# Side-chain swaps in a nanobody designed against ferredoxin

The target is a ferredoxin from Pseudomonadota.

Target sequence: MYVILTTKPDEFHTVMEDGVTSVESYDYIFYGRKRANFTIAQIDGAERITIVEDTPPNIVNKVPSKLFESFGTLEEARAELDTLTHYGSMDIELRLV

Starting nanobody, numbered sequentially along the chain: EVQVVESGGGLVQPGGSLRLSCAASGFPATTGIIATAWYRQAPGNQHERVAIILVYDIISYRDSVKGRFTISRDNAKNTGYLQMNSLKSEDTAVYYCATYATDVTDPDRLNEYWGQGTQVTVSS

Predicted structure:
């Protein structure tokens, strides 16, 4: 089971704890600026996904993994990420990191 | 007592629009709302998730509604919204709002609160 995890610079990040394995990561570049990172991760027994705010007091949210959209294959997750670049004439790039 | 109440359903012609609201109230002060979701169920079918908005505006949609529906949330009012545009007959269903919450005193427990549903009918 694959999920797409989001981190936004200076806002929040998603923590890769036990039961969550990073497979591929992409920087989302909007008009030349990195606005987010999307990580395709494999969930192997993690019931919660930890998201941490990057500003004080650095609030932690533990979100049930079942609430994230899941994909049966890596190819399906890649296809979902690709849809993020299909917004007309906007200058959007996914850059593998 | 926690209450989740949907509104905004109705009868609309194909191509039309509706805006659903999900008003949530009665939460203890220690409650953290972590997600609002819209589900729908047509007669004879299992319910299906249409859209979800998690903390930090992490949003996902069912493929069949992408580009037509927009989920949002007003945290100050504890109200979620589903803007439904370009409606099709296959969107006809009872729409349910689900609110997912934890309590700071028991953060490992997920609480799910569901409304009673609002009917959306798309017909000529």
């Amino acid at each position: 089971m694959y999920v797409i995890l989001t981190t936004k610079p200076d806002e929040f990040h998603t923590v890769m704890e036990d039961g969550v394995t990073s497979v591929e990561s992409y920087d989302y570049i909007f008009y030349g600026r990195k606005r987010a990172n999307f990580t395709i991760a494999q969930i192997d027994g993690a019931e919660r996904i930890t998201i941490v705010e990057d500003t004080p007091p650095n609030i932690v949210n533990k979100v049930p993994s079942k609430l994230f959209e899941s994909f049966g294959t890596l190819e399906e997750a890649r296809a979902e990420l690709d849809t993020l670049t299909h917004y007309g004439s906007m200058d959007i790039e996914l850059r593998l990191v | 007592e926690v209450q989740v109440v949907e509104s905004g359903g109705g009868l609309v012609q194909p191509g039309g629009s509706l805006r659903l609201s999900c008003a949530a109230s009665g939460f203890p002060a220690t409650t953290g709302i972590i997600a609002t979701a819209w589900y729908r169920q047509a007669p004879g079918n299992q319910h299906e998730r249409v859209a979800i908005i998690l903390v930090y505006d992490i949003i996902s949609y069912r493929d069949s509604v992408k580009g037509r529906f927009t989920i949002s949330r007003d945290n100050a009012k504890n109200t979620g919204y589903l803007q439904m545009n370009s409606l099709k007959s296959e969107d006809t269903a009872v729409y349910y709002c689900a609110t997912y919450a934890t309590d700071v005193t028991d953060p490992d427990r997920l609480n799910e609160y569901w409304g009673q549903g609002t009917q959306v009918t798309v017909s000529s």

All structures and outcomes here are computed predictions, untested by experiment.

(1) Relative to the starting design, Pro107Leu is predicted to leave complex formation essentially unaffected. In the binder's third recognition loop, CDR3, proline and leucine alike only graze target Arg48, so the longer side chain gains no packing here. The swap is not kept.

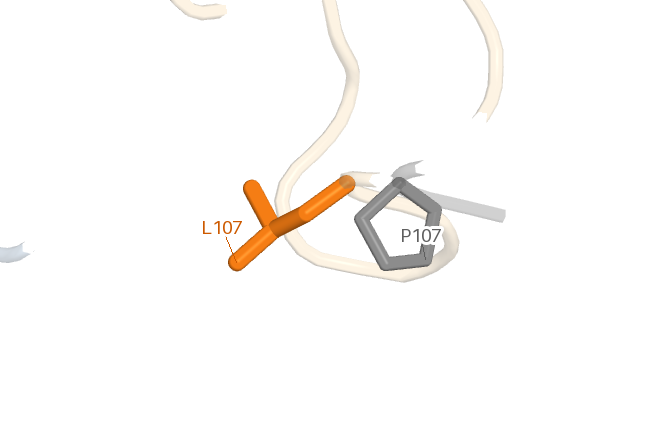
Pro107Leu, with the old side chain gray and the new one orange; target residues, blue in close-ups, are too distant to appear here. Each close-up shows one of several predicted models, with close polar atoms joined by dashes; the description keeps to bonds found in a majority of the models.

(2) With Thr30Ser introduced, the modelled affinity holds about steady. Neither side chain at this CDR1 position makes a lasting contact with the target, which probably explains why losing a methyl group matters little. The starting design remains the best so far.

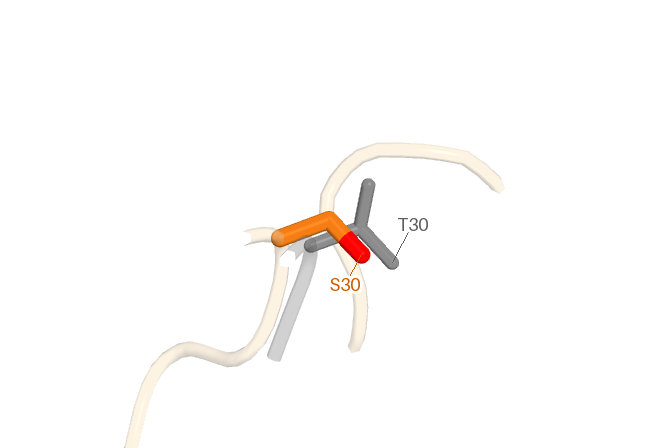
Thr30Ser, with no target residue near enough to draw.

(3) Leu110Thr is predicted to be favorable for binding. Leucine in CDR3 rests against target Pro64; threonine preserves that contact and adds a hydrogen bond to target Arg48. Carrying both a methyl and a hydroxyl, threonine appears well suited to a spot between a nonpolar ring and a charged group. The swap is carried forward.

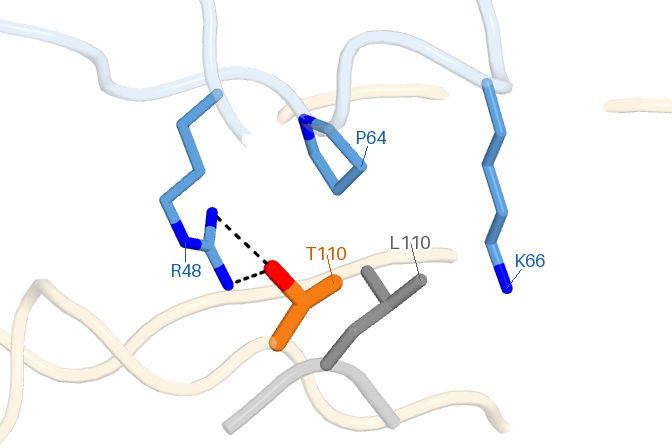
Leu110Thr with target Arg48, Pro64 and Lys66.

(4) In the calculations, Val55Leu + Tyr100Trp leaves binding about the same as in the best design so far. Binder residue 55 in CDR2 still lies against target Asn61, and binder residue 100 in CDR3 against target Leu67. The larger side chains find no new partners, and the hydrogen bond from binder Thr110 to target Arg48 is lost. The pair is tolerated, although opposing effects could be cancelling, and neither swap is kept.

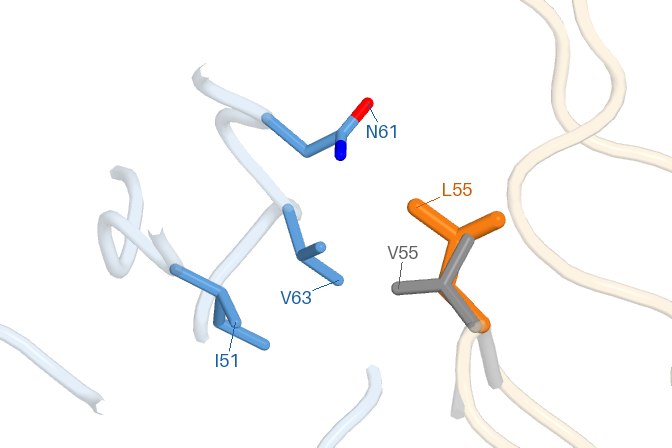
Val55Leu with target Ile51, Asn61 and Val63.

(5) Tyr100Leu is expected to weaken the complex greatly. Leucine touches target Leu67 as tyrosine does, but the salt bridge between binder Glu112 and target Lys66 disappears. Hydrophobic character alone seems insufficient here, perhaps because the flat ring also helps hold CDR3 in position. Tyrosine stays.

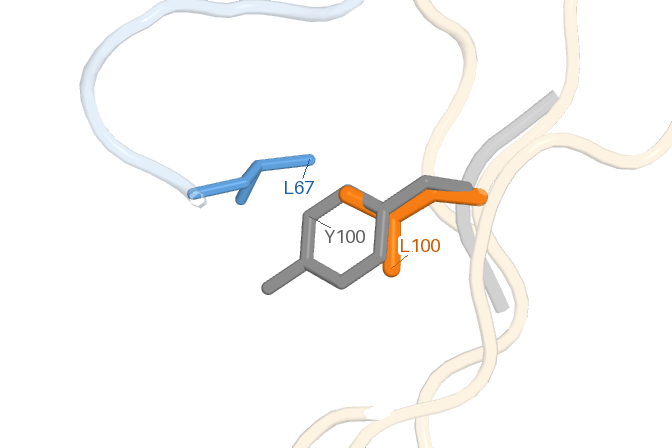
Tyr100Leu beside target Leu67.

(6) Relative to the best design so far, Tyr100Phe makes the modelled interaction neither appreciably stronger nor weaker. Phenylalanine maintains the packing against target Leu67 without a hydroxyl. Set beside the leucine result, this suggests that the aromatic ring is the useful part of tyrosine. The swap is not adopted.

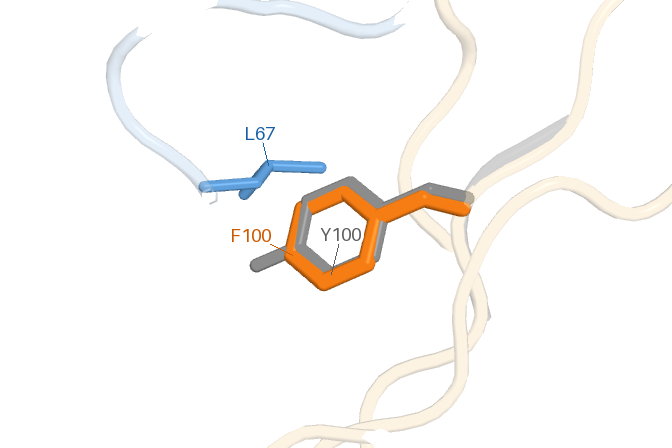
Tyr100Phe beside target Leu67.

(7) Tyr61Asn seems, in the prediction, to leave complex formation unaffected. This CDR2 residue of the binder has only a glancing contact with target Glu69 before and after, so its ring apparently contributes little to the interface. The variant is set aside.

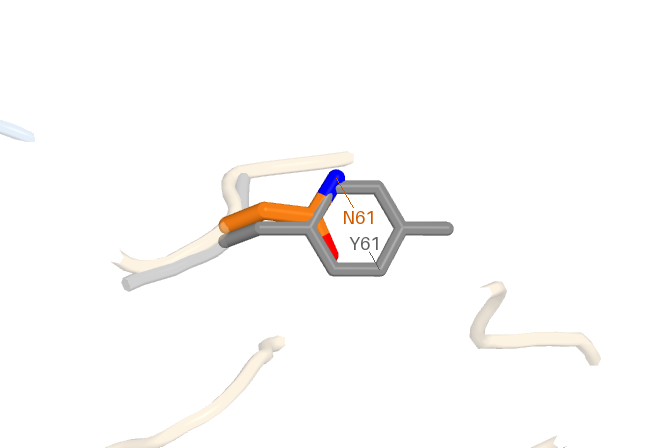
Tyr61Asn, with no target residue within drawing range.

(8) With Tyr100Arg introduced, the predicted affinity falls sharply. Tyrosine lies against target Leu67, whereas the arginine variant cannot be placed reliably on the target, so its contacts are unknown. A charged group is plausibly a poor substitute for an aromatic ring beside a nonpolar side chain. The swap is dropped.

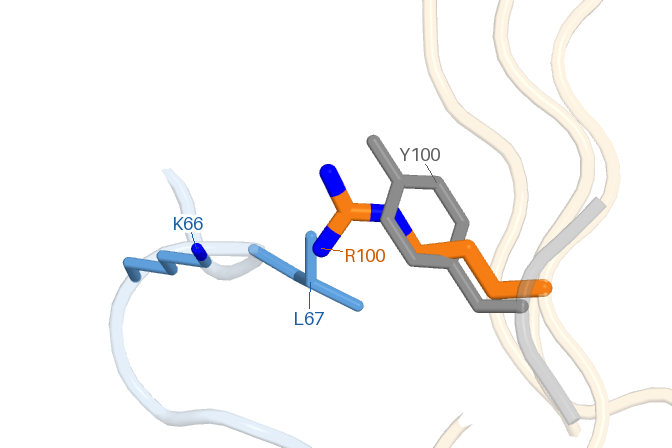
Tyr100Arg with target Lys66 and Leu67.

(9) The computed effect of Gly32Arg + Thr105Asn on binding is favorable. In CDR1, glycine has no persistent target contact, while arginine reaches target Ile59, possibly using the hydrocarbon stretch of its long side chain. Binder Ile58 also regains a contact with target Phe12 seen in the starting design. Residue 105 in CDR3 has no steady partner in either form. The contacts point toward Arg32, but neither swap is tested alone, so the gain belongs to the pair. Both are carried forward.

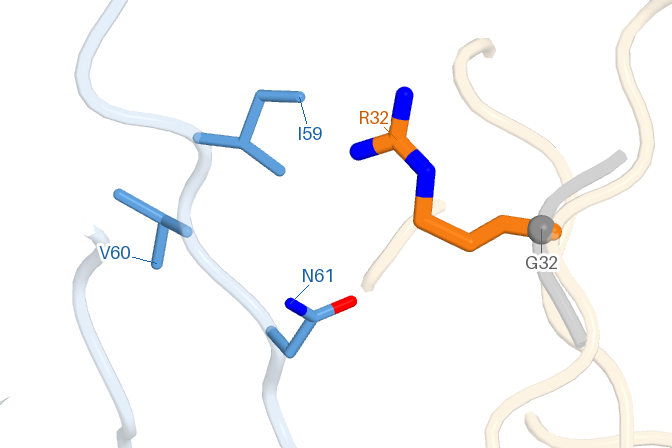
Gly32Arg with target Ile59, Val60 and Asn61.

(10) Pro107Leu, now made on the design carrying Leu110Thr + Gly32Arg + Thr105Asn, is predicted to strengthen binding. Proline only brushes target Lys62, whereas leucine packs against both Val60 and Lys62 of the target. Binder Ile58 shifts from target Phe12 to Thr6, and binder Arg32 leaves target Ile59, hydrogen-bonding instead to the backbone of target Val60. Since the same swap is neutral in variant 1, the intervening changes may bring CDR3 within reach of this target strand. The swap is kept.

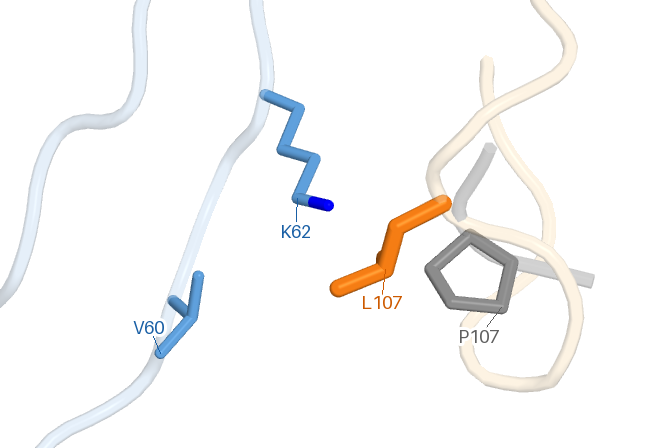
Pro107Leu with target Val60 and Lys62.

(11) Ala35Phe is expected to weaken the complex severely. The small CDR1 alanine makes marginal contact with target Leu67, and the phenylalanine variant yields no trustworthy bound arrangement. The ring may be too large for the available space, though no contacts are available to confirm this. Alanine stays.

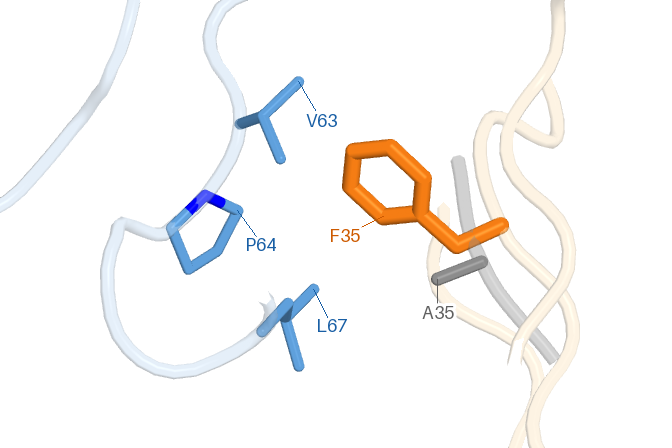
Ala35Phe with target Val63, Pro64 and Leu67.

(12) Against the best design so far, Arg109Tyr leaves the modelled interaction about as strong. Both side chains at this CDR3 position only skim target Arg48. Removing a positive charge near another might be thought helpful, but the two arginines apparently interact too little for it to matter. The swap is not retained.

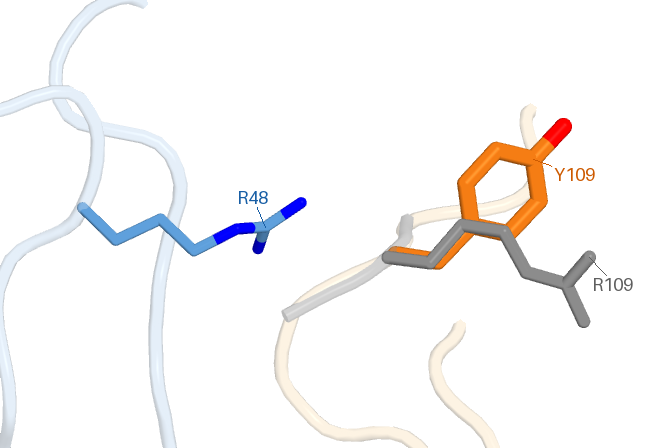
Arg109Tyr beside target Arg48.

(13) Leu54Asn is predicted to disfavor complex formation. Leucine in CDR2 sits against target Val63 and Phe68, while asparagine makes no stable contact. The hydrogen bond from binder Arg49 to the backbone of target Leu67 also goes. A smaller, polar side chain probably leaves this hydrophobic patch poorly covered, and leucine is retained.

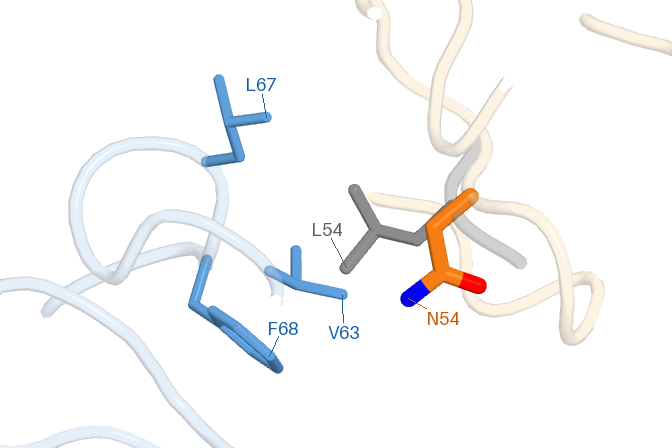
Leu54Asn with target Val63, Leu67 and Phe68.

(14) With Leu54Tyr introduced, the computed affinity falls. Tyrosine keeps the packing with target Val63 and Phe68, adds target Leu67, and hydrogen-bonds to the backbone of the latter two. Binder Ile58 picks up target Phe12. At target Glu69, binder Ser60 trades packing for a hydrogen bond, and binder Lys66 loses a salt bridge. Extra contacts therefore do not guarantee improvement: accommodating the ring may cost more than they return. The variant is discarded.

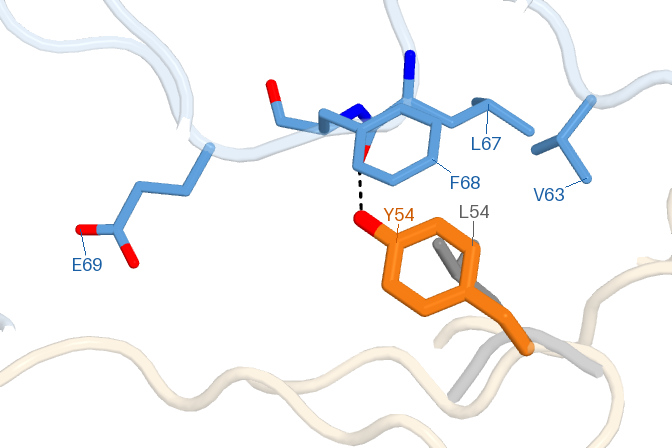
Leu54Tyr with target Val63, Leu67, Phe68 and Glu69.

(15) Leu54Trp + Ser60Tyr is predicted to be strongly unfavorable for binding. Tryptophan adds target Leu67 to leucine's partners. Binder Tyr60, also in CDR2, keeps serine's contact with target Glu69 and hydrogen-bonds to the backbone of target Ile4. Binder Ile34 and Ile58 gain packing with target Val63 and Phe12, respectively. Around target Glu69, binder Arg49 replaces binder Lys66 as the salt-bridge partner, and the like-charged binder Asp63 is no longer close. Binder Arg32 loses its bond to target Val60. Two bulky residues may force a poorer overall fit, but their shares of the loss cannot be separated. Neither is kept.

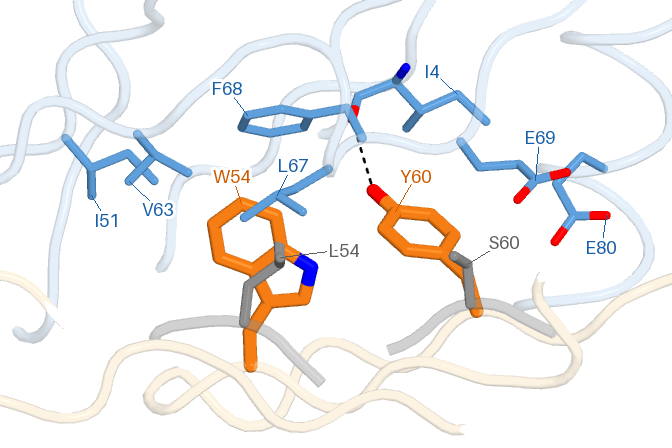
Leu54Trp + Ser60Tyr with target residues including Ile4, Val63, Leu67, Phe68 and Glu69.

(16) In the calculations, Tyr56Phe leaves binding roughly unchanged. The CDR2 ring still lies against target Phe12, Ile51 and Glu53, but the hydrogen bonds to target Glu53 and Asn61 vanish, while binder Ile58 gains contact with target Phe12. Ring packing may matter more than the hydroxyl, or the new contact may compensate. The swap is not adopted.

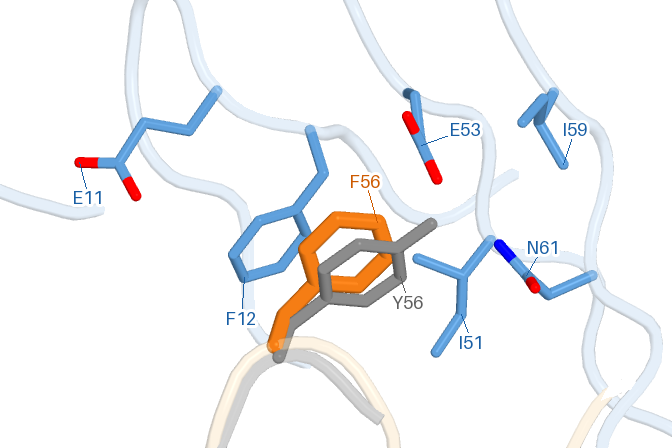
Tyr56Phe with target residues including Phe12, Ile51, Glu53 and Asn61.

The best design overall is variant 10, which carries Gly32Arg + Thr105Asn + Pro107Leu + Leu110Thr. It is predicted to bind far better than the start, and its interface is modelled with confidence.

Final sequence: EVQVVESGGGLVQPGGSLRLSCAASGFPATTRIIATAWYRQAPGNQHERVAIILVYDIISYRDSVKGRFTISRDNAKNTGYLQMNSLKSEDTAVYYCATYATDVNDLDRTNEYWGQGTQVTVSS

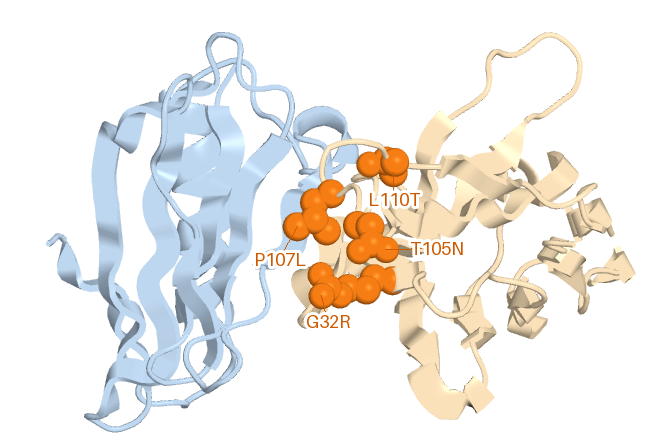
The final complex, with the target pale blue, the binder pale orange and side chains that differ from the start as orange spheres.

The predictions favor a binder that covers target Val63, Leu67 and Phe68 with hydrophobic side chains of suitable shape. On the binder, that means an aromatic ring at 100 and leucine at 54, alongside the unvaried Ile52. A ring at binder position 56 covers target Phe12 and Ile51, with its hydroxyl apparently optional.

Around this patch, the models favor the small, polar binder Thr110 between target Arg48 and Pro64, and binder Arg32 together with Asn105. With those in place, a nonpolar leucine at 107 helps, apparently by reaching target Val60 and Lys62. The favored design also has salt bridges from binder Glu112 to target Lys66, binder Asp108 to target Lys62, and binder Lys66 to target Glu69 and Glu80, plus hydrogen bonds from binder Arg49 to the target backbone, although no swap tests these directly.

The predictions argue against leucine or arginine at binder position 100, asparagine or tyrosine at 54, large rings at 54 and 60 together, and phenylalanine in place of the small Ala35.